Editing a minibinder against a DUF952 domain-containing protein

The target is a DUF952 domain-containing protein from Alphaproteobacteria.

Target sequence: MIENTPEFVYRLASAEEWRQAQETGALPRRDIDVKDGYFHLSTREQALKTARLHFAGATDLVALEIPLAAIADKVKFELAPKRGEAFPHYHGDLLSSHVRKAIRLEPNGAAFSFGGDQ

Starting binder sequence: SEEEEDEEEEEGLSPEERLRRIVRAMRLNKLVILLRLKRRGASREDYERVKRMLEREINEFIREFKQEYLQ

Structure prediction before any mutation:
């Protein structure tokens, strides 16, 4: 069976964080990104689980959709031992111009789903 | 937060599941390497050569892993 290969990776952000990034041109690093030295990104499925685990109840959460090709020069997928999955780690500055679109994550109880486009 | 990357414990993974996860990571990084080559304008010949090399590396890893851990 052929495994699904991602065309896009995602950065979770608040709507306000994304609005500010569009003004400054760059996405901010979180404490974990500074500590590890790279932006933590997700595949589509990983993003939903991360939202459930870390952002439960958030009403202003967006998934910033980034074409993998746009950041390929500085991306590496690395196995996270505790999650048992490879996660995309981006070693450059993450720019608002890298983002193809912001997709609202709609809460449903403790979980989330991708909302309508735009 | 610590949970964005490695919240869940990996305890109890079978060798088969470990293999699948490692191979998935290798295939994702193969994709990244090929995307870089395409963006940098690599010739079709160089692209195909690297693609075949990476495919061989993954297949060799699978064979060796199975031989060592799955009998």
């Amino acid at each position: 069976m052929i495994e699904n290969t991602p065309e896009f990776v995602y950065r979770l952000a608040s709507a306000e964080e994304w609005r500010q990034a569009q003004e400054t041109g760059a996405l901010p690093r979180r404490d974990i990104d500074v500590k590890d030295g790279y932006f933590h990104l997700s595949t589509r499925e990983q993003a939903l689980k991360t939202a459930r685990l870390h952002f439960a109840g958030a009403t202003d959460l967006v998934a910033l959709e980034i074409p993998l090709a746009a950041i390929a020069d500085k991306v590496k997928f690395e196995l996270a031992p505790k999650r048992g999955e490879a996660f995309p780690h981006y070693h450059g500055d993450l720019l608002s111009s890298h983002v193809r679109k912001a997709i609202r994550l709609e809460p449903n109880g403790a979980a989330f789903s991708f909302g309508g486009d735009q | 937060s610590e949970e964005e990357e490695d919240e869940e414990e990996e305890e109890g993974l079978s060798p088969e599941e470990r293999l699948r996860r490692i191979v998935r990571a290798m295939r994702l990084n193969k994709l990244v390497i090929l995307l870089r080559l395409k963006r940098r304008g690599a010739s079709r010949e160089d692209y195909e050569r690297v693609k075949r090399m990476l495919e061989r590396e993954i297949n060799e890893f699978i064979r060796e892993f199975k031989q060592e851990y799955l009998q």

Every structure and binding outcome here comes from a computer prediction, not from a measurement.

Problem. The starting binder is the first parent, the design that a candidate is edited from and compared with. Its loop residue D6 grazes target R83, and its helix residue L28 rests on target P6 and F77. What do D6I and L28V do together?

Solution. The candidate ranks far worse and cannot be placed reliably on the target. Valine may be too short to fill leucine's place, but the loop edit could also contribute.

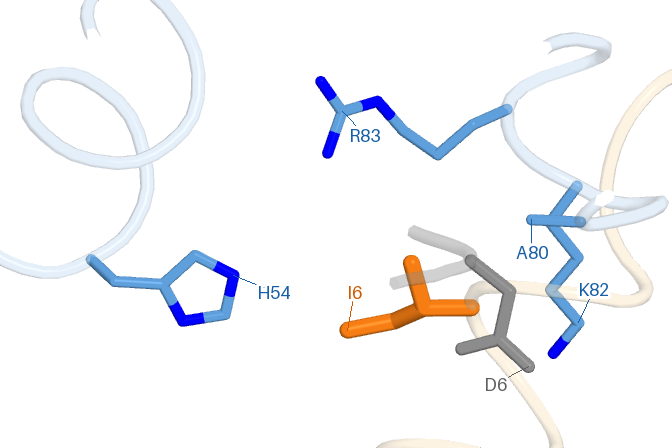
D6I, overlaid on the parent's pose near target H54, A80, K82 and R83, with the old side chain gray, the new one orange and target residues blue. The close-ups each come from a single predicted structure, whose polar contacts are dashed; the text follows the consensus of the predictions, so the two can differ.

Problem. Binder E3, in the loop, makes a backbone hydrogen bond to target R83. Binder R36, in the helix, hydrogen-bonds to the backbone of target A72 and V75 and lies against A72 and D73. How does E3L with R36K fare?

Solution. It is predicted to bind worse. The pose shifts, L3 meets target H40, and binder L31 leaves target L68. K36 keeps the packing but loses the hydrogen bonds, perhaps because lysine lacks arginine's broad array of donors. Either edit could be responsible.

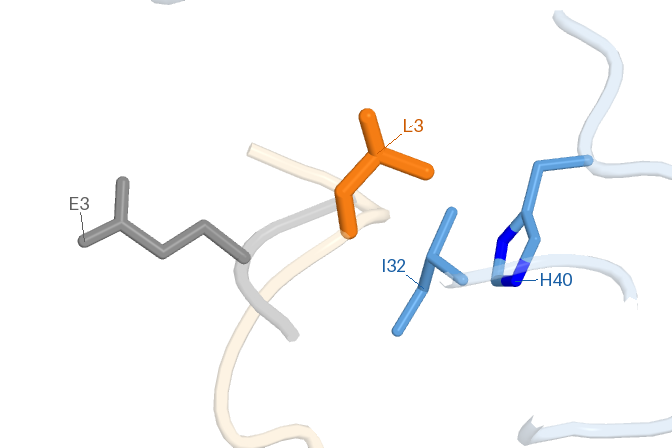
E3L beside target I32 and H40, with the parent overlaid on the candidate's pose.

Problem. The binder's loop residue E5 has no steady partner, while its helix residue V32 sits among target L68, A72, V75 and F77. What follows from E5G and V32F?

Solution. The pair ranks far worse, with no dependable pose. A phenyl ring probably overfills the hollow that valine occupies, although the added flexibility of glycine may matter too.

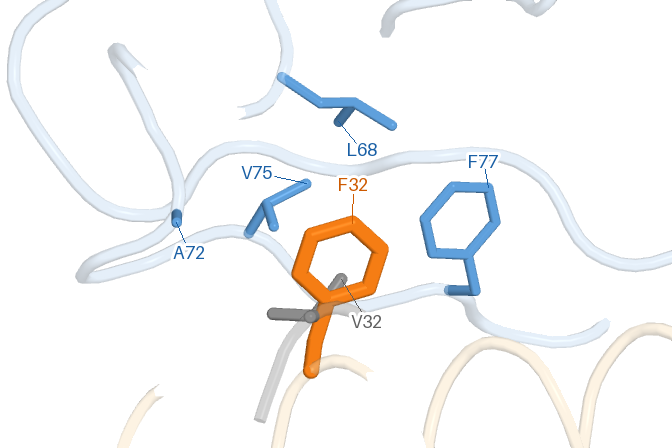
V32F among target L68, A72, V75 and F77.

Problem. Binder E10 only brushes target loop residues P81 and K82, along with G84. What happens when E10F replaces its charge with a ring?

Solution. Predicted binding is better, and this candidate becomes the parent. The pose shifts and binder R21 stops packing against target G84. F10 lies against target P81 and forms a backbone-to-backbone hydrogen bond with it. Aromatic rings pair well with proline, so the side chain may hold the loop where its backbone can bond.

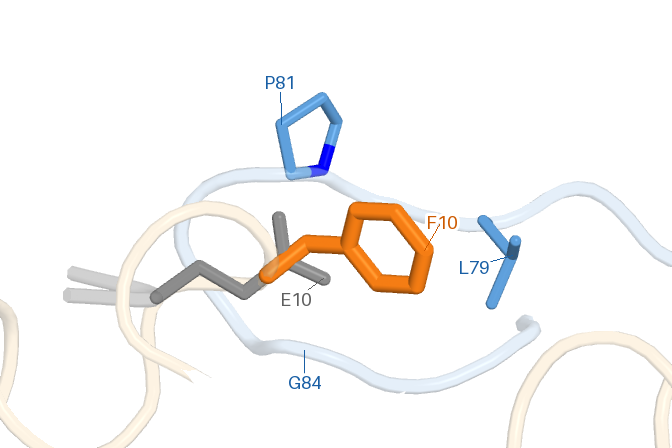
E10F near target L79, P81 and G84.

Problem. In the binder helix, A25 now makes only light contact with target L79 and A86. How does the larger side chain of A25V do?

Solution. It ranks worse. V25 does pack against both residues, but binder E9 loses target K82. Valine branches at its beta carbon, next to the backbone, which suits a helix less well than alanine and may cost more than the contacts return.

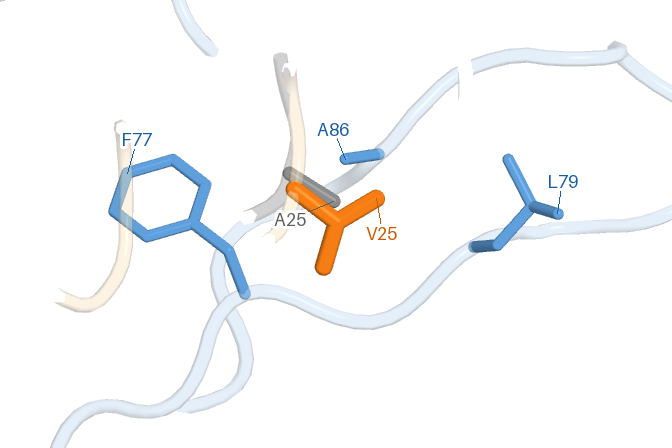
A25V facing target F77, L79 and A86.

Problem. Binder L28 spans target P6 and F77. L28I keeps the same atoms and moves the branch. What is the result?

Solution. The candidate is predicted to bind far worse. I28 keeps F77 but loses P6. Binder F10 gains target G84, while binder E9 and L31 come away from target K82 and L68, and binder R39 loses its hydrogen bond to the backbone of target A70. This site appears to select for shape as well as hydrophobicity.

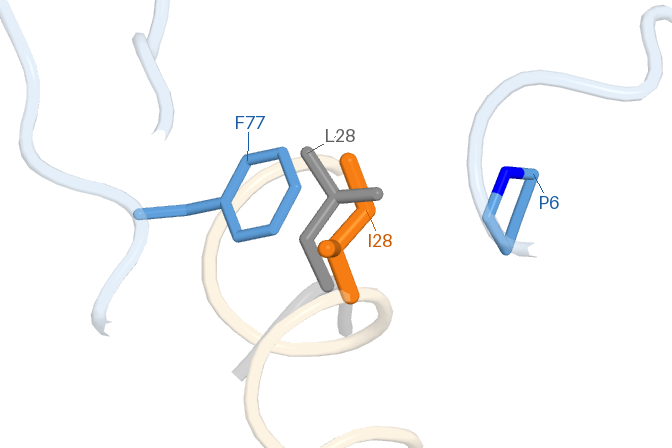
L28I beside target P6 and F77.

Problem. The binder's loop residue E9 leans on target K82. What does shortening it with E9D do?

Solution. The ranking is about the same, and the parent stays. D9 only skims target P81 and K82, which suggests that the original packing is worth little.

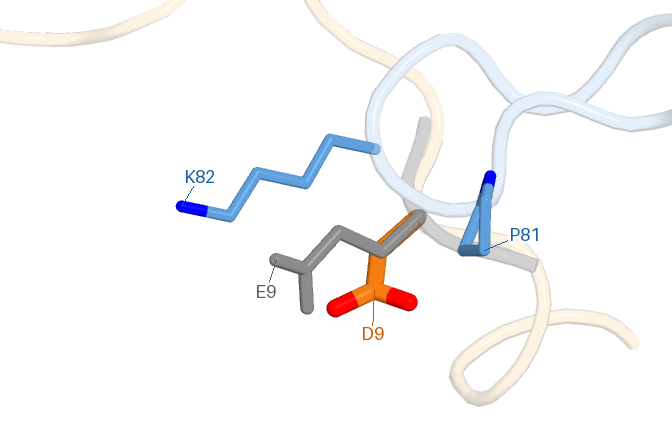
E9D near target P81 and K82.

Problem. Binder L28 covers target P6 and F77, and two helical turns along, binder L35 covers target L68 and A69. How does L28V with L35S rank?

Solution. It ranks far worse, and its position on the target becomes uncertain. Both edits remove nonpolar surface from the same face of the helix, a likely cause, though their shares cannot be separated.

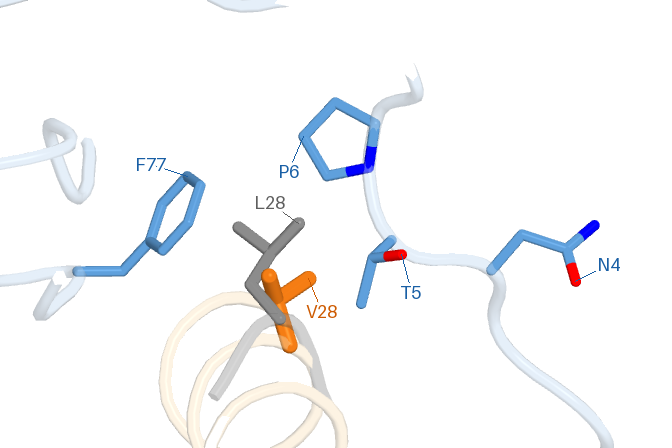
L28V with target N4, T5, P6 and F77.

Problem. L35D changes only the binder leucine that lies on L68 and A69, in a target helix. What does an aspartate do there?

Solution. Predicted binding is far worse, and no convincing pose emerges. Those nonpolar side chains offer a carboxylate nothing in exchange for the water it would have to shed.

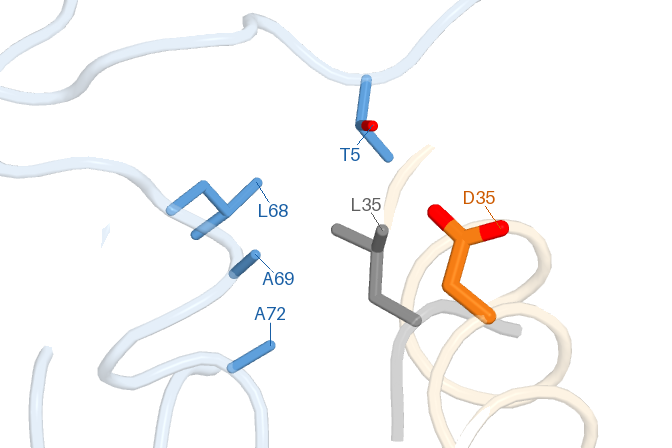
L35D near target T5, L68, A69 and A72.

Problem. E9N removes the charge from the binder loop residue that touches target K82. How does it compare with the parent?

Solution. The two rank roughly level, so the edit is not kept. N9 makes glancing contact with target P81, K82 and G84. The negative charge seems dispensable, even beside a lysine.

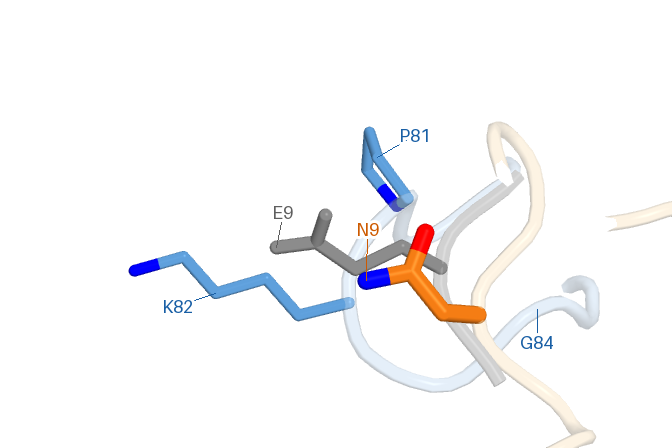
E9N near target P81, K82 and G84.

Problem. Glutamate is longer than aspartate and more comfortable in a helix. What does L35E do where binder L35 meets target L68 and A69?

Solution. This candidate also ranks far worse and has no reliable placement. Length does not compensate. Every polar replacement tried here accompanies a large drop, suggesting that the patch needs a hydrophobic partner.

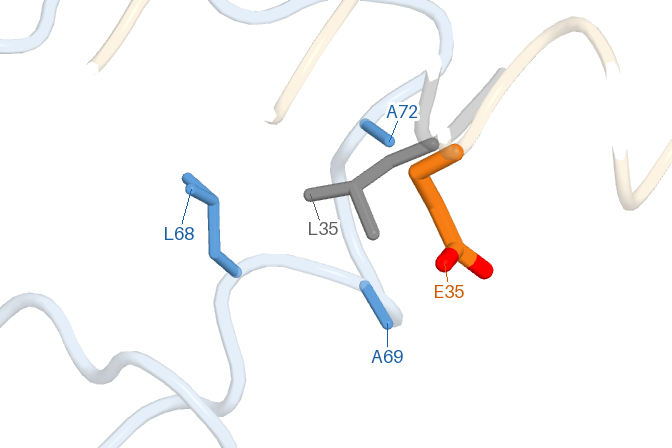
L35E near target L68, A69 and A72.

Problem. Binder R21, in the helix, donates a hydrogen bond to the backbone of target G84. What comes of R21W?

Solution. It is predicted to bind far worse. Yet W21 keeps a hydrogen bond to that backbone and adds packing on G84, and binder A25 gains target L79. The contacts do not explain the drop; arginine's charge or flexibility may matter.

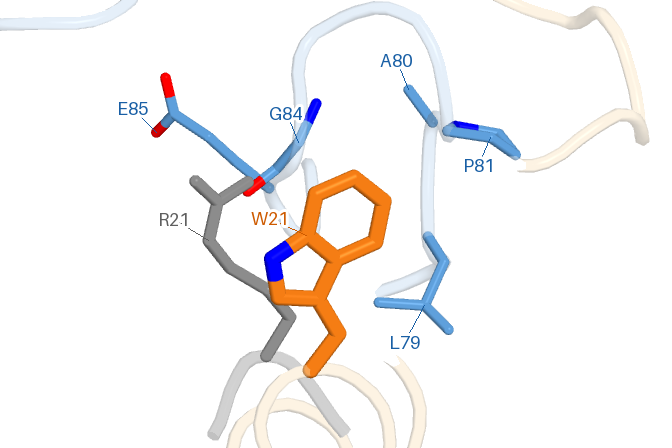
R21W beside target L79, A80, P81, G84 and E85.

Problem. The binder's loop residue E4 has no consistent contact. Its helix residue N29 lies against target F77 and hydrogen-bonds to that residue's backbone. How do E4R and N29T fare together?

Solution. They rank far worse, leaving the pose unresolved. Threonine may be unable to reach the strand backbone as asparagine's amide does. The charge reversal at binder position 4 is another possible cause.

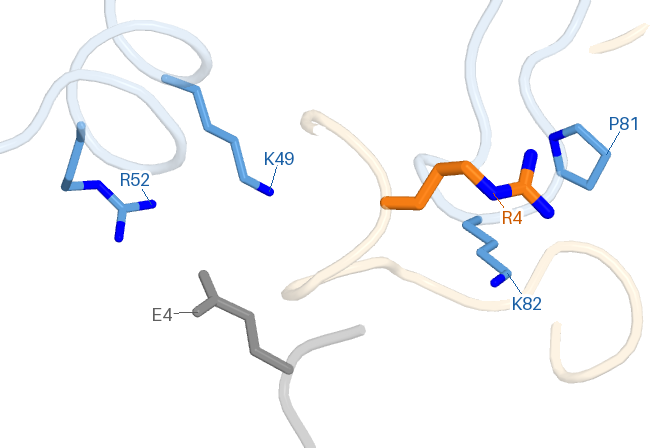
E4R, overlaid on the parent's pose near target K49, R52, P81 and K82.

Problem. Binder A25 still just grazes target L79 and A86. What is the effect of A25M?

Solution. The candidate ranks better and becomes the parent, carrying E10F with it. M25 packs against target E78, L79 and A86. Binder R24 gains a salt bridge with target E3, while binder L31 loses target T5. Unlike valine, methionine is unbranched and favors helices, which probably lets it spread over the target strands without strain.

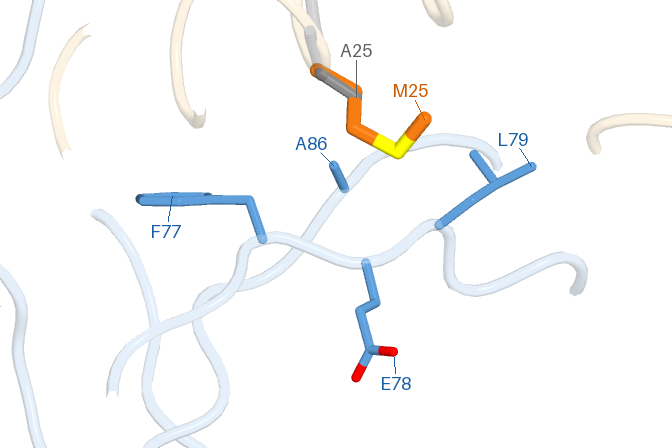
A25M with target F77, E78, L79 and A86.

Problem. Binder E5 now brushes target L53 and K82. Binder R39, in the helix, packs against target D73 and forms a salt bridge with it. What do E5R and R39H do?

Solution. Predicted binding is about unchanged, and the parent stays. Neither new residue holds a steady contact, and the bridge from binder R24 to target E3 also disappears. These salt bridges may contribute little, unless the two edits offset each other.

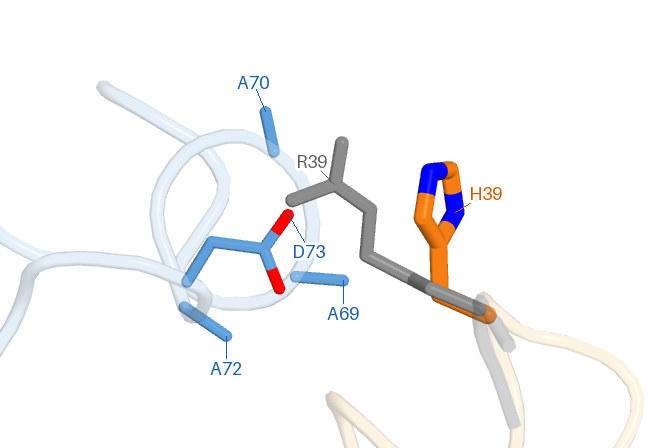
R39H near target A69, A70, A72 and D73.

Problem. With binder E5 lightly touching target L53 and K82, and binder L28 on target P6 and F77, how does E5D with L28I rank on this parent?

Solution. It ranks worse. D5 skims target K49, L53, K82 and R83, and this time I28 keeps both P6 and F77. Neighboring contacts rearrange: binder M25 gains target F77, binder L31 trades target L68 for T5, binder R36 trades packing on target A72 for a bond to the D73 backbone, and binder R24 loses its salt bridge. E5D may contribute, but both isoleucine candidates unsettle their neighbors, pointing to a problem of shape beyond the P6 contact alone.

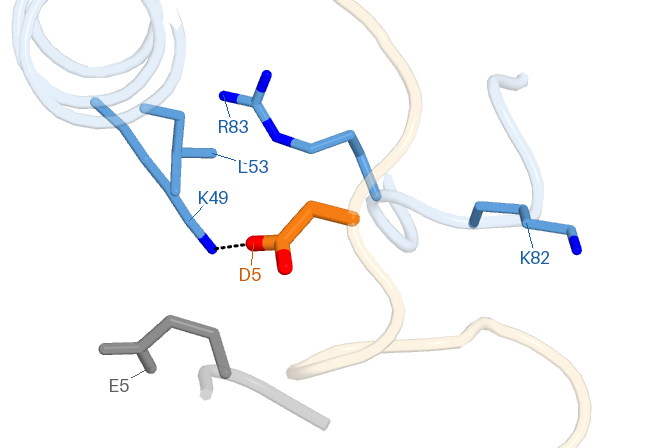
E5D near target K49, L53, K82 and R83, with the parent overlaid on the candidate's pose.

Problem. E9P restricts the binder's loop backbone where E9 touches target K82. What is the outcome?

Solution. The candidate ranks about even with the parent and is not carried forward. P9 still touches K82, while binder M25 gains target F77 and binder L31 regains target T5. Position 9 seems largely indifferent to its side chain.

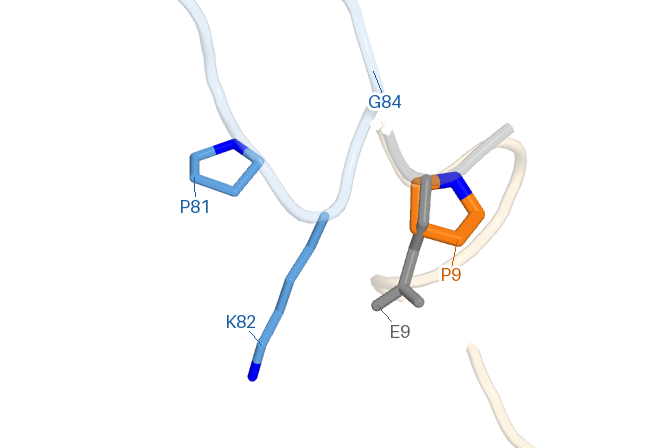
E9P near target P81, K82 and G84.

Problem. In the binder helix, R18 has no steady partner and L31 rests on target P6 and L68. What do R18Q and L31H do together?

Solution. The candidate is predicted to bind better and becomes the parent. Q18 has no steady partner either, H31 packs against target T5 in place of P6 and L68, and binder F10 loses its packing on target P81. Histidine may suit the more polar surroundings of T5, but the contacts give no clear explanation, and neither edit can take the credit alone.

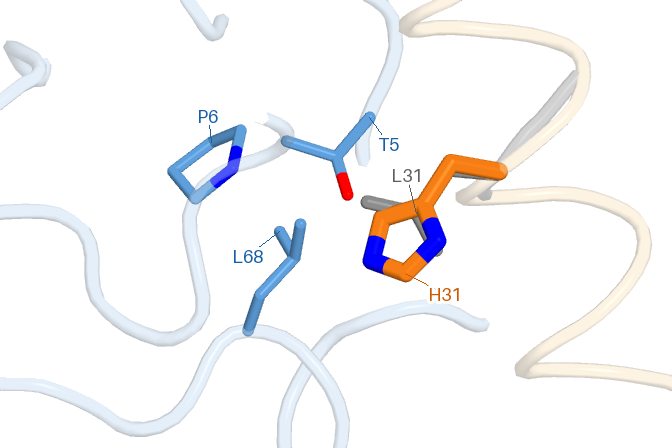
L31H near target T5, P6 and L68.

That candidate is the best overall. It carries E10F, R18Q, A25M and L31H, ranks far better than the starting binder, and has a confidently predicted interface.

Final binder sequence: SEEEEDEEEFEGLSPEEQLRRIVRMMRLNKHVILLRLKRRGASREDYERVKRMLEREINEFIREFKQEYLQ

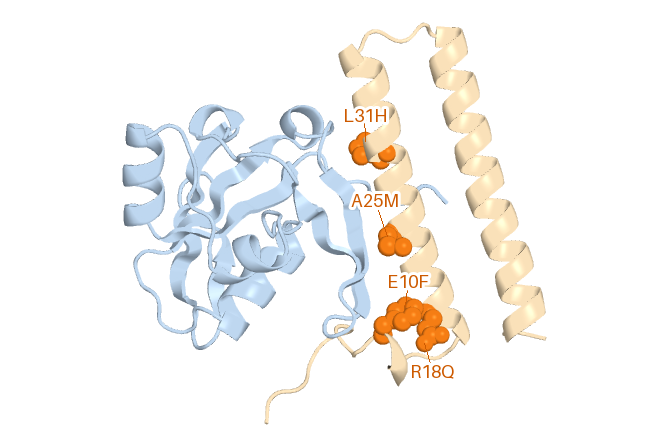
The whole final complex, with the target pale blue, the binder pale orange and the side chains that differ from the start shown as orange spheres.

The predictions favor a helix with a closely fitted nonpolar face: binder L28 on target P6 and F77, binder V32 among target L68, A72 and F77, and binder L35 on target L68 and A69. They also favor a long, flexible methionine at binder position 25, reaching target F77, E78, L79 and A86. In the loop they favor an aromatic residue at binder position 10, which ends up against target L79 with its backbone bonded to target P81.

Around that core, the favored design uses polar side chains to bond to the target's backbone: binder R21 to G84, R24 to N4, N29 to F77, and R36 to A72 and V75. The evidence for keeping R21 is direct, while that for N29 and R36 comes from paired edits. Binder R39 and R40 form salt bridges with target D73, though R39 appears replaceable. Binder position 9 tolerates varied side chains, and H31 is favored in combination with Q18.

The predictions argue against beta-branched residues at binder positions 25 and 28, acidic residues at 35 and tryptophan at 21. Less certainly, they also argue against a large ring at 32. Added contacts alone do not make a design rank better against this target; the shape and chemistry of each side chain appear to matter more.